# Redesigning an antibody against GTP cyclohydrolase 1 feedback regulatory protein

The target, GTP cyclohydrolase 1 feedback regulatory protein: MPYILISTQIRLETGPTMVGDEYSDPSIMNYLGARKITVLGNNFSEYHVDEPPRLVLDKLDKIGYRVVSMTGVGQTLVWCLHKESSNTL

The starting antibody Fv: VH: EVQLVESGGGLVQPGGSLRLSCAASGFTSDYYEYHWVRQAPGKGLEWVASISPFADMESYADSVKGRFTISADTSKNTAYLQMNSLRAEDTAVYYCARLEFGYGEDNNIGQNMYWGQGTLVTVSS VL: DIQMTQSPSSLSASVGDRVTITCRASQSIDFLLAWYQQKPGKAPKLLIYSASNLASGVPSRFSGSRSGTDFTLTISSLQPEDFATYYCQQHFLGTRTFGQGTKVEIK

The site centred on a target helix spanning Pro26 to Leu32. The heavy chain covered this helix and reached target Lys36 and Lys83, while the light chain met Gly33, Arg35 and Lys59. Antibody residues are labelled heavy or light and numbered sequentially along each chain. All structures were modelled, and all binding effects were predicted from them rather than measured.

## 1. Heavy F101H/N107W, light D30Y/L93E

With these substitutions, the antibody was predicted to grip far more loosely than the starting design. Heavy Phe101 had rested against target Pro26, Ser27 and Asn30, and heavy Asn107 had paired backbones with Lys36. Light Leu93 had met target Lys59, and light Asp30 had grazed Gly33. The variant could not be placed reliably, leaving the cause unresolved.

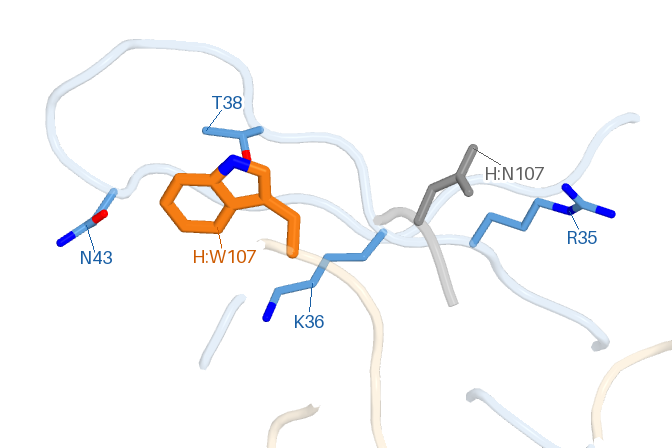
Heavy N107W overlaid on the earlier pose near target Arg35 and Lys36, with the old side chain gray, the new orange and the target blue. Dashes in these pictures mark polar contacts in a single prediction; only those that persist from model to model count as bonds in the text.

## 2. Heavy A55I/G102S/N107G

This variant was computed to be a much poorer binder. Heavy Ala55 had touched target Ile28, whereas heavy Gly102 had no lasting partner. Isoleucine adds bulk, and exchanging glycines alters loop flexibility, but no dependable structure showed whether either mattered.

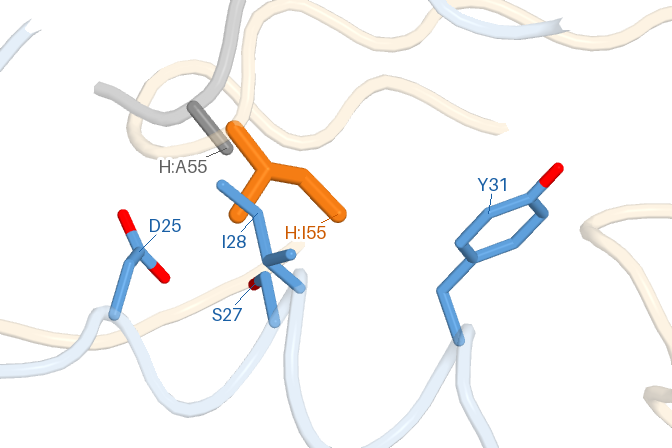
Heavy A55I overlaid on the earlier pose near target Ser27, Ile28 and Tyr31.

## 3. Heavy N107G, light L93G

Predicted affinity declined. Heavy Gly107 hydrogen-bonded through its backbone to target Tyr47, replacing the contacts with Arg35 and Lys36, and heavy Tyr103 reached Glu22, Ser24 and Pro26. However, light Gly93 lost target Lys59, and heavy Glu33 lost its bond to Ser27. The losses may have outweighed the gains.

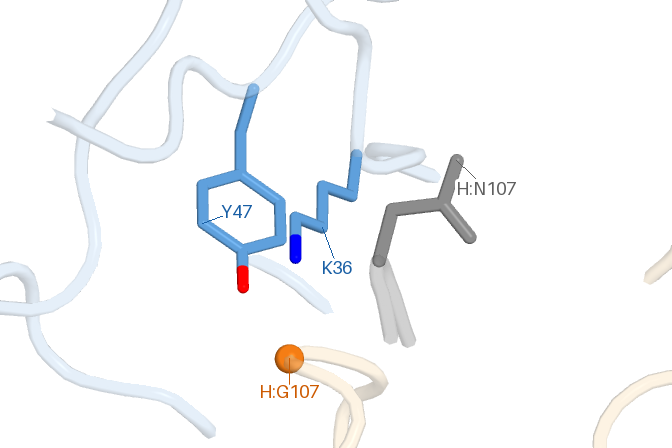
Heavy N107G near target Lys36 and Tyr47, with the old binder overlaid on the new pose.

## 4. Heavy A55I, light L93G

The variant was expected to bind far worse. It enlarged the side chain beside target Ile28 and removed the one against Lys59, but its position on the target was too uncertain to explain the result.

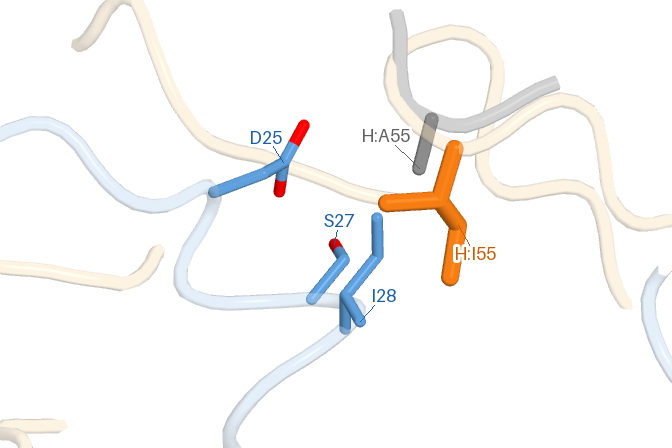
Heavy A55I overlaid on the earlier pose near target Asp25, Ser27 and Ile28.

## 5. Heavy E33D/F54Y/M57L

Here the modelled grip was much looser. Heavy Glu33 had hydrogen-bonded to target Ser27, heavy Phe54 had brushed Asp25, and heavy Met57 had lain across Ser27, Ile28, Tyr31 and Ile63. Aspartate and leucine have shorter reach than the residues they replaced, although no trustworthy pose confirmed this as the cause.

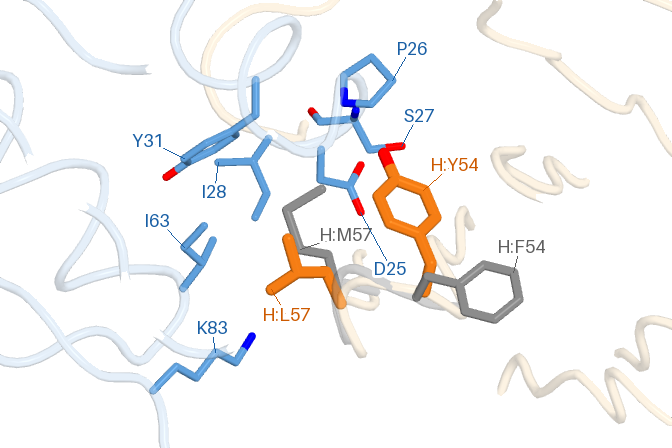
Heavy M57L/F54Y overlaid on the earlier pose near target Asp25, Ile28, Tyr31 and Ile63.

## 6. Light F92Y/L93G

This pair gave a better predicted binder and became the working design. Light Phe92 had only skimmed target Lys59; Tyr92 lay against it and hydrogen-bonded to Glu51. Light Gly93 gave up the leucine's Lys59 contact and just reached target Tyr31. Since L93G had also appeared in poorer variants, tyrosine was the likelier contributor, its hydroxyl suiting this charged patch, though it was never tested alone.

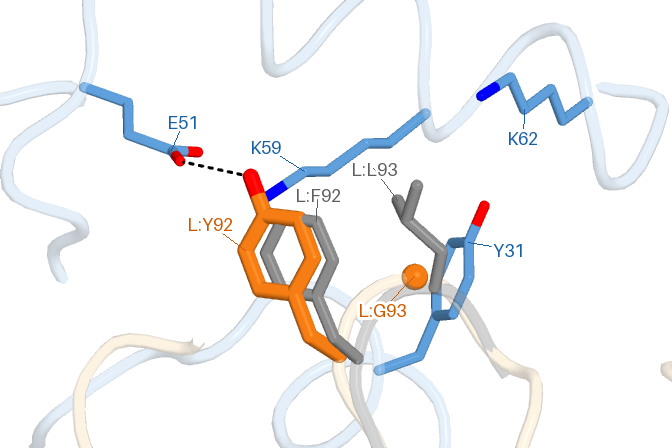
Light F92Y/L93G near target Tyr31, Glu51, Lys59 and Lys62.

## 7. Heavy Y31E/F54S/Q111Y, light G93A

Computed affinity fell steeply from that of the working design. Heavy Tyr31 had covered target Pro26, and heavy Gln111 had hydrogen-bonded to Asn30; heavy Phe54 and light Gly93 had made only glancing contacts. Glutamate is a poor match for a proline ring, but without a credible pose no substitution could be singled out.

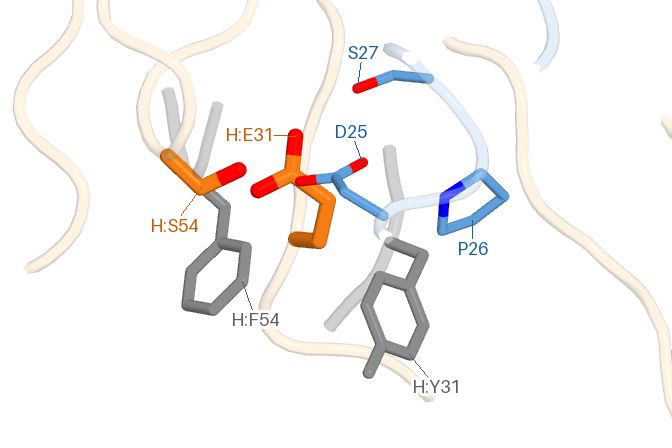
Heavy Y31E/F54S overlaid on the earlier pose near target Asp25, Pro26 and Ser27.

## 8. Heavy A55I/M57L/N107G, light L32Q

This variant was predicted to bind better and became the working design. Heavy Ile55 extended alanine's Ile28 contact across target Ser27, Tyr31 and Ile63. Heavy Leu57 kept target Tyr31 and Ile63, exchanging Ser27 for Lys62. Together they covered a largely hydrophobic patch.

Heavy Gly107 bonded to target Tyr47, while heavy Asp106 took over the bond to Lys36. Light Gln32 retained leucine's contact with target Gly33 and added hydrogen bonds to Lys59 and the Tyr31 backbone. Light Asp30 bonded to the target Asp50 backbone despite their like charges, while heavy Ser52 and Asp56 lost bonds to Ser27 and Lys83. All three heavy substitutions had occurred in poorer variants, so their value apparently depended on context.

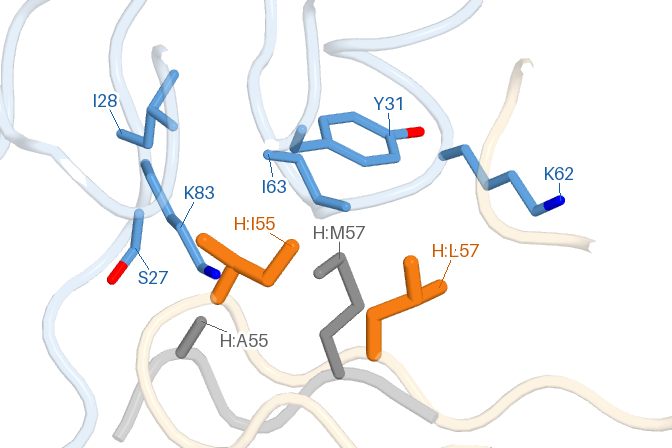
Heavy A55I/M57L near target Ile28, Tyr31, Lys62 and Ile63, with the old binder overlaid on the new pose.

## 9. Heavy L99N/E100D, light R96W

These substitutions were expected to tighten the grip and were carried into the working design. Heavy residue 99 grazed target Asn30 before and after, and the other two positions made no persistent target contact. Light Arg66, in the framework, gained a salt bridge to target Asp50. The effect may have been indirect, since the substituted residues' own contacts did not explain it.

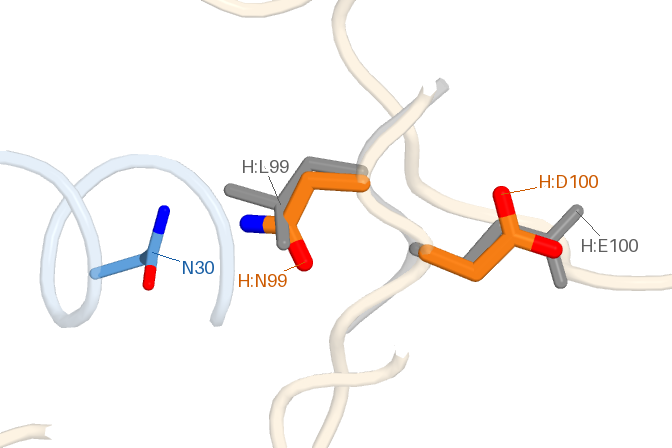
Heavy L99N/E100D near target Asn30.

## 10. Heavy Y103F, light F31Y/Y92L/G94Q

The models indicated a far weaker binder. Heavy Phe103 stayed against target Pro26 and Tyr47 but lost tyrosine's hydrogen bond to the Ser24 backbone. Light Leu92 lost the bond to target Glu51 and scarcely reached Lys59. Light Tyr31 kept target Arg35 but not Asp50, and light Gln94 found no partner. Heavy-chain bonds to target Lys83 also disappeared. A new salt bridge from light Asp30 to target Arg35 apparently could not offset these polar losses.

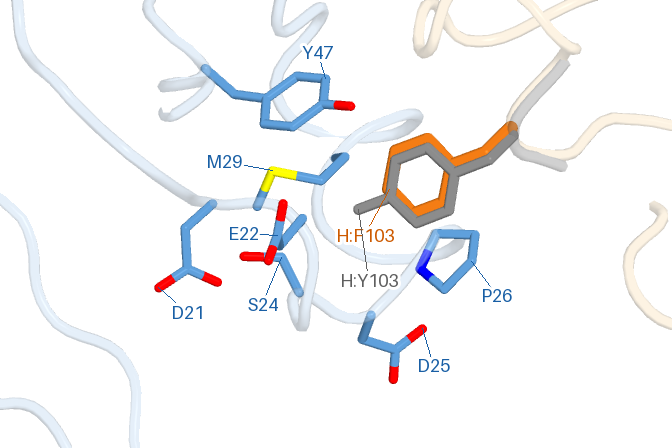
Heavy Y103F near target Ser24, Pro26, Met29 and Tyr47.

## 11. Heavy Y31V/L57R/I109F, light Y92H

Predicted affinity dropped sharply. Heavy Val31 preserved the contacts with target Pro26 and Ser27, and light His92 hydrogen-bonded to Glu51 and Lys59. Heavy Arg57, however, lost target Lys62, perhaps through charge repulsion. Heavy Phe109 traded target Met29 for Tyr47, while heavy Gln111 lost Asn30 and heavy Phe101 lost Pro26 and Ser27. The larger ring at 109 may have disturbed the loop's fit against the helix.

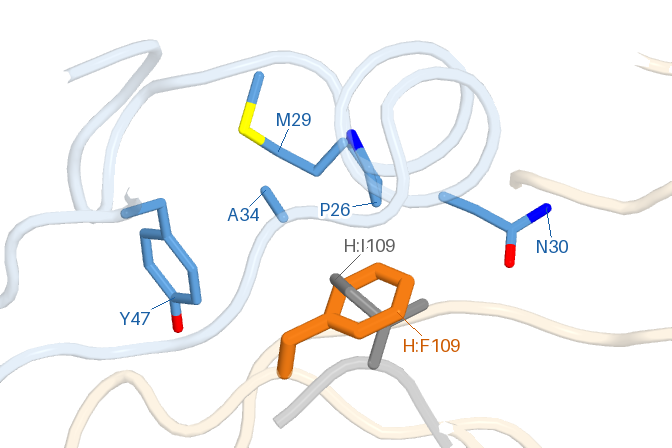
Heavy I109F near target Pro26, Met29, Asn30 and Tyr47.

## 12. Heavy I55Q/Y103F, light D30E/G93I

This variant was computed to bind much worse. It put a polar residue at the target Ile28 patch, removed the hydroxyl near Ser24, and lengthened an acid beside Asp50 and Glu51. It also added bulk to light Gly93, whose backbone had bonded to target Lys62. Any of these might have contributed, but no reliable complex emerged.

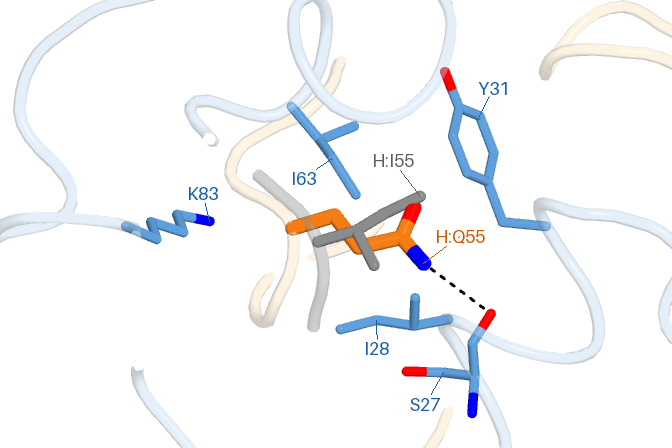
Heavy I55Q near target Ile28, Tyr31 and Ile63.

## 13. Heavy N99D, light F31L

The predicted grip was about as tight as that of the working design, which was retained. Heavy Asp99 lost a marginal contact with target Asn30, and light Leu31 kept Arg35 but released Asp50. Light Asp30 gained a salt bridge to target Arg35, while heavy Phe101 left Pro26. These changes were presumably minor or offsetting.

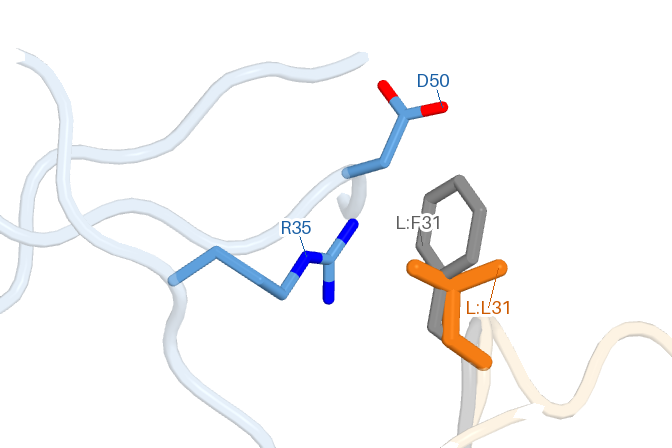
Light F31L near target Arg35 and Asp50.

## 14. Heavy I109L, light G93Y

The result was a poorer predicted binder. Heavy Leu109 kept isoleucine's contacts with target Pro26, Met29 and Asn30 and added a backbone bond to Tyr47. Light Tyr93 retained the bond to target Lys62 and reached Lys59. Heavy Leu57 lost target Lys62, but contacts were mostly preserved or gained and did not clearly explain the decline.

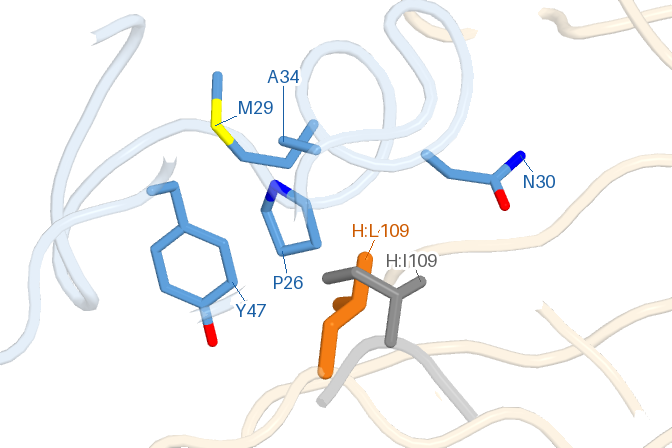
Heavy I109L near target Pro26, Met29, Asn30 and Tyr47.

## 15. Heavy S29N/F54Y/F101Y, light F31Y

Modelled affinity was essentially unchanged, and the working design stood. Heavy residue 29 remained clear of the target, and heavy residue 54 still only brushed Ser27. Heavy Tyr101 kept target Ser27 and Asn30 but lost Pro26, and light Tyr31 kept Arg35 but lost Asp50. As in variant 13, those lost contacts appeared dispensable.

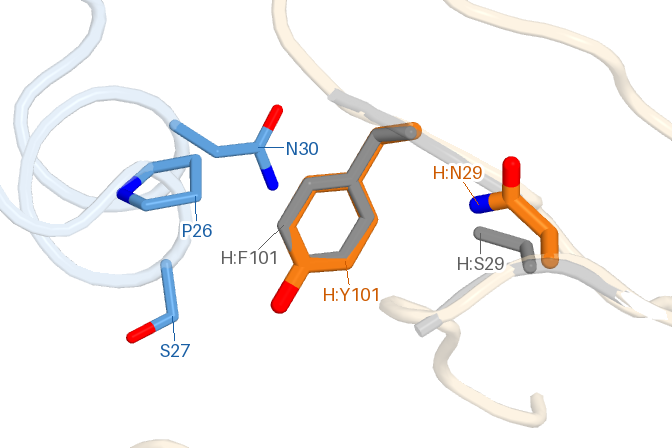
Heavy F101Y/S29N with target Pro26, Ser27 and Asn30.

## The final design

Variant 9 was the best overall, with a confidently modelled interface and far better predicted binding than the starting design. It carried heavy A55I/M57L/L99N/E100D/N107G and light L32Q/F92Y/L93G/R96W.

Its sequence: VH: EVQLVESGGGLVQPGGSLRLSCAASGFTSDYYEYHWVRQAPGKGLEWVASISPFIDLESYADSVKGRFTISADTSKNTAYLQMNSLRAEDTAVYYCARNDFGYGEDGNIGQNMYWGQGTLVTVSS VL: DIQMTQSPSSLSASVGDRVTITCRASQSIDFQLAWYQQKPGKAPKLLIYSASNLASGVPSRFSGSRSGTDFTLTISSLQPEDFATYYCQQHYGGTWTFGQGTKVEIK

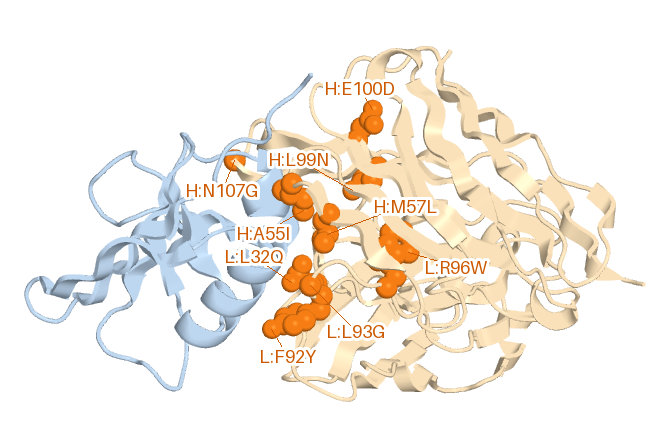
The final complex, with the target pale blue, the antibody pale orange and the substituted side chains as orange spheres.

## What the target asks of a binder

The predictions favored aliphatic cover on the helical surface: heavy Ile55 and Leu57 over target Ile28, Tyr31 and Ile63, and heavy Ile109 against Pro26, Met29 and Asn30. Heavy 101 accepted phenylalanine or tyrosine, and light 31 accepted either of these or leucine against target Arg35.

Around this core, they favored hydrogen-bonding side chains: heavy Tyr103 to target Ser24, heavy Gln111 to Asn30, light Gln32 to Tyr31 and Lys59, and light Tyr92 to Glu51. Heavy Asp56 and light Arg66 complemented the charges of target Lys83 and Asp50. Glycines at heavy 107 and light 93 made backbone bonds to target Tyr47 and Lys62.

The predictions argued against polar or charged residues at heavy 55 and 57, removing the hydroxyl at heavy 103 or light 92, replacing heavy Ile109, and enlarging light Gly93. Because every variant combined substitutions, these preferences remain inferences about combinations rather than rules for single positions.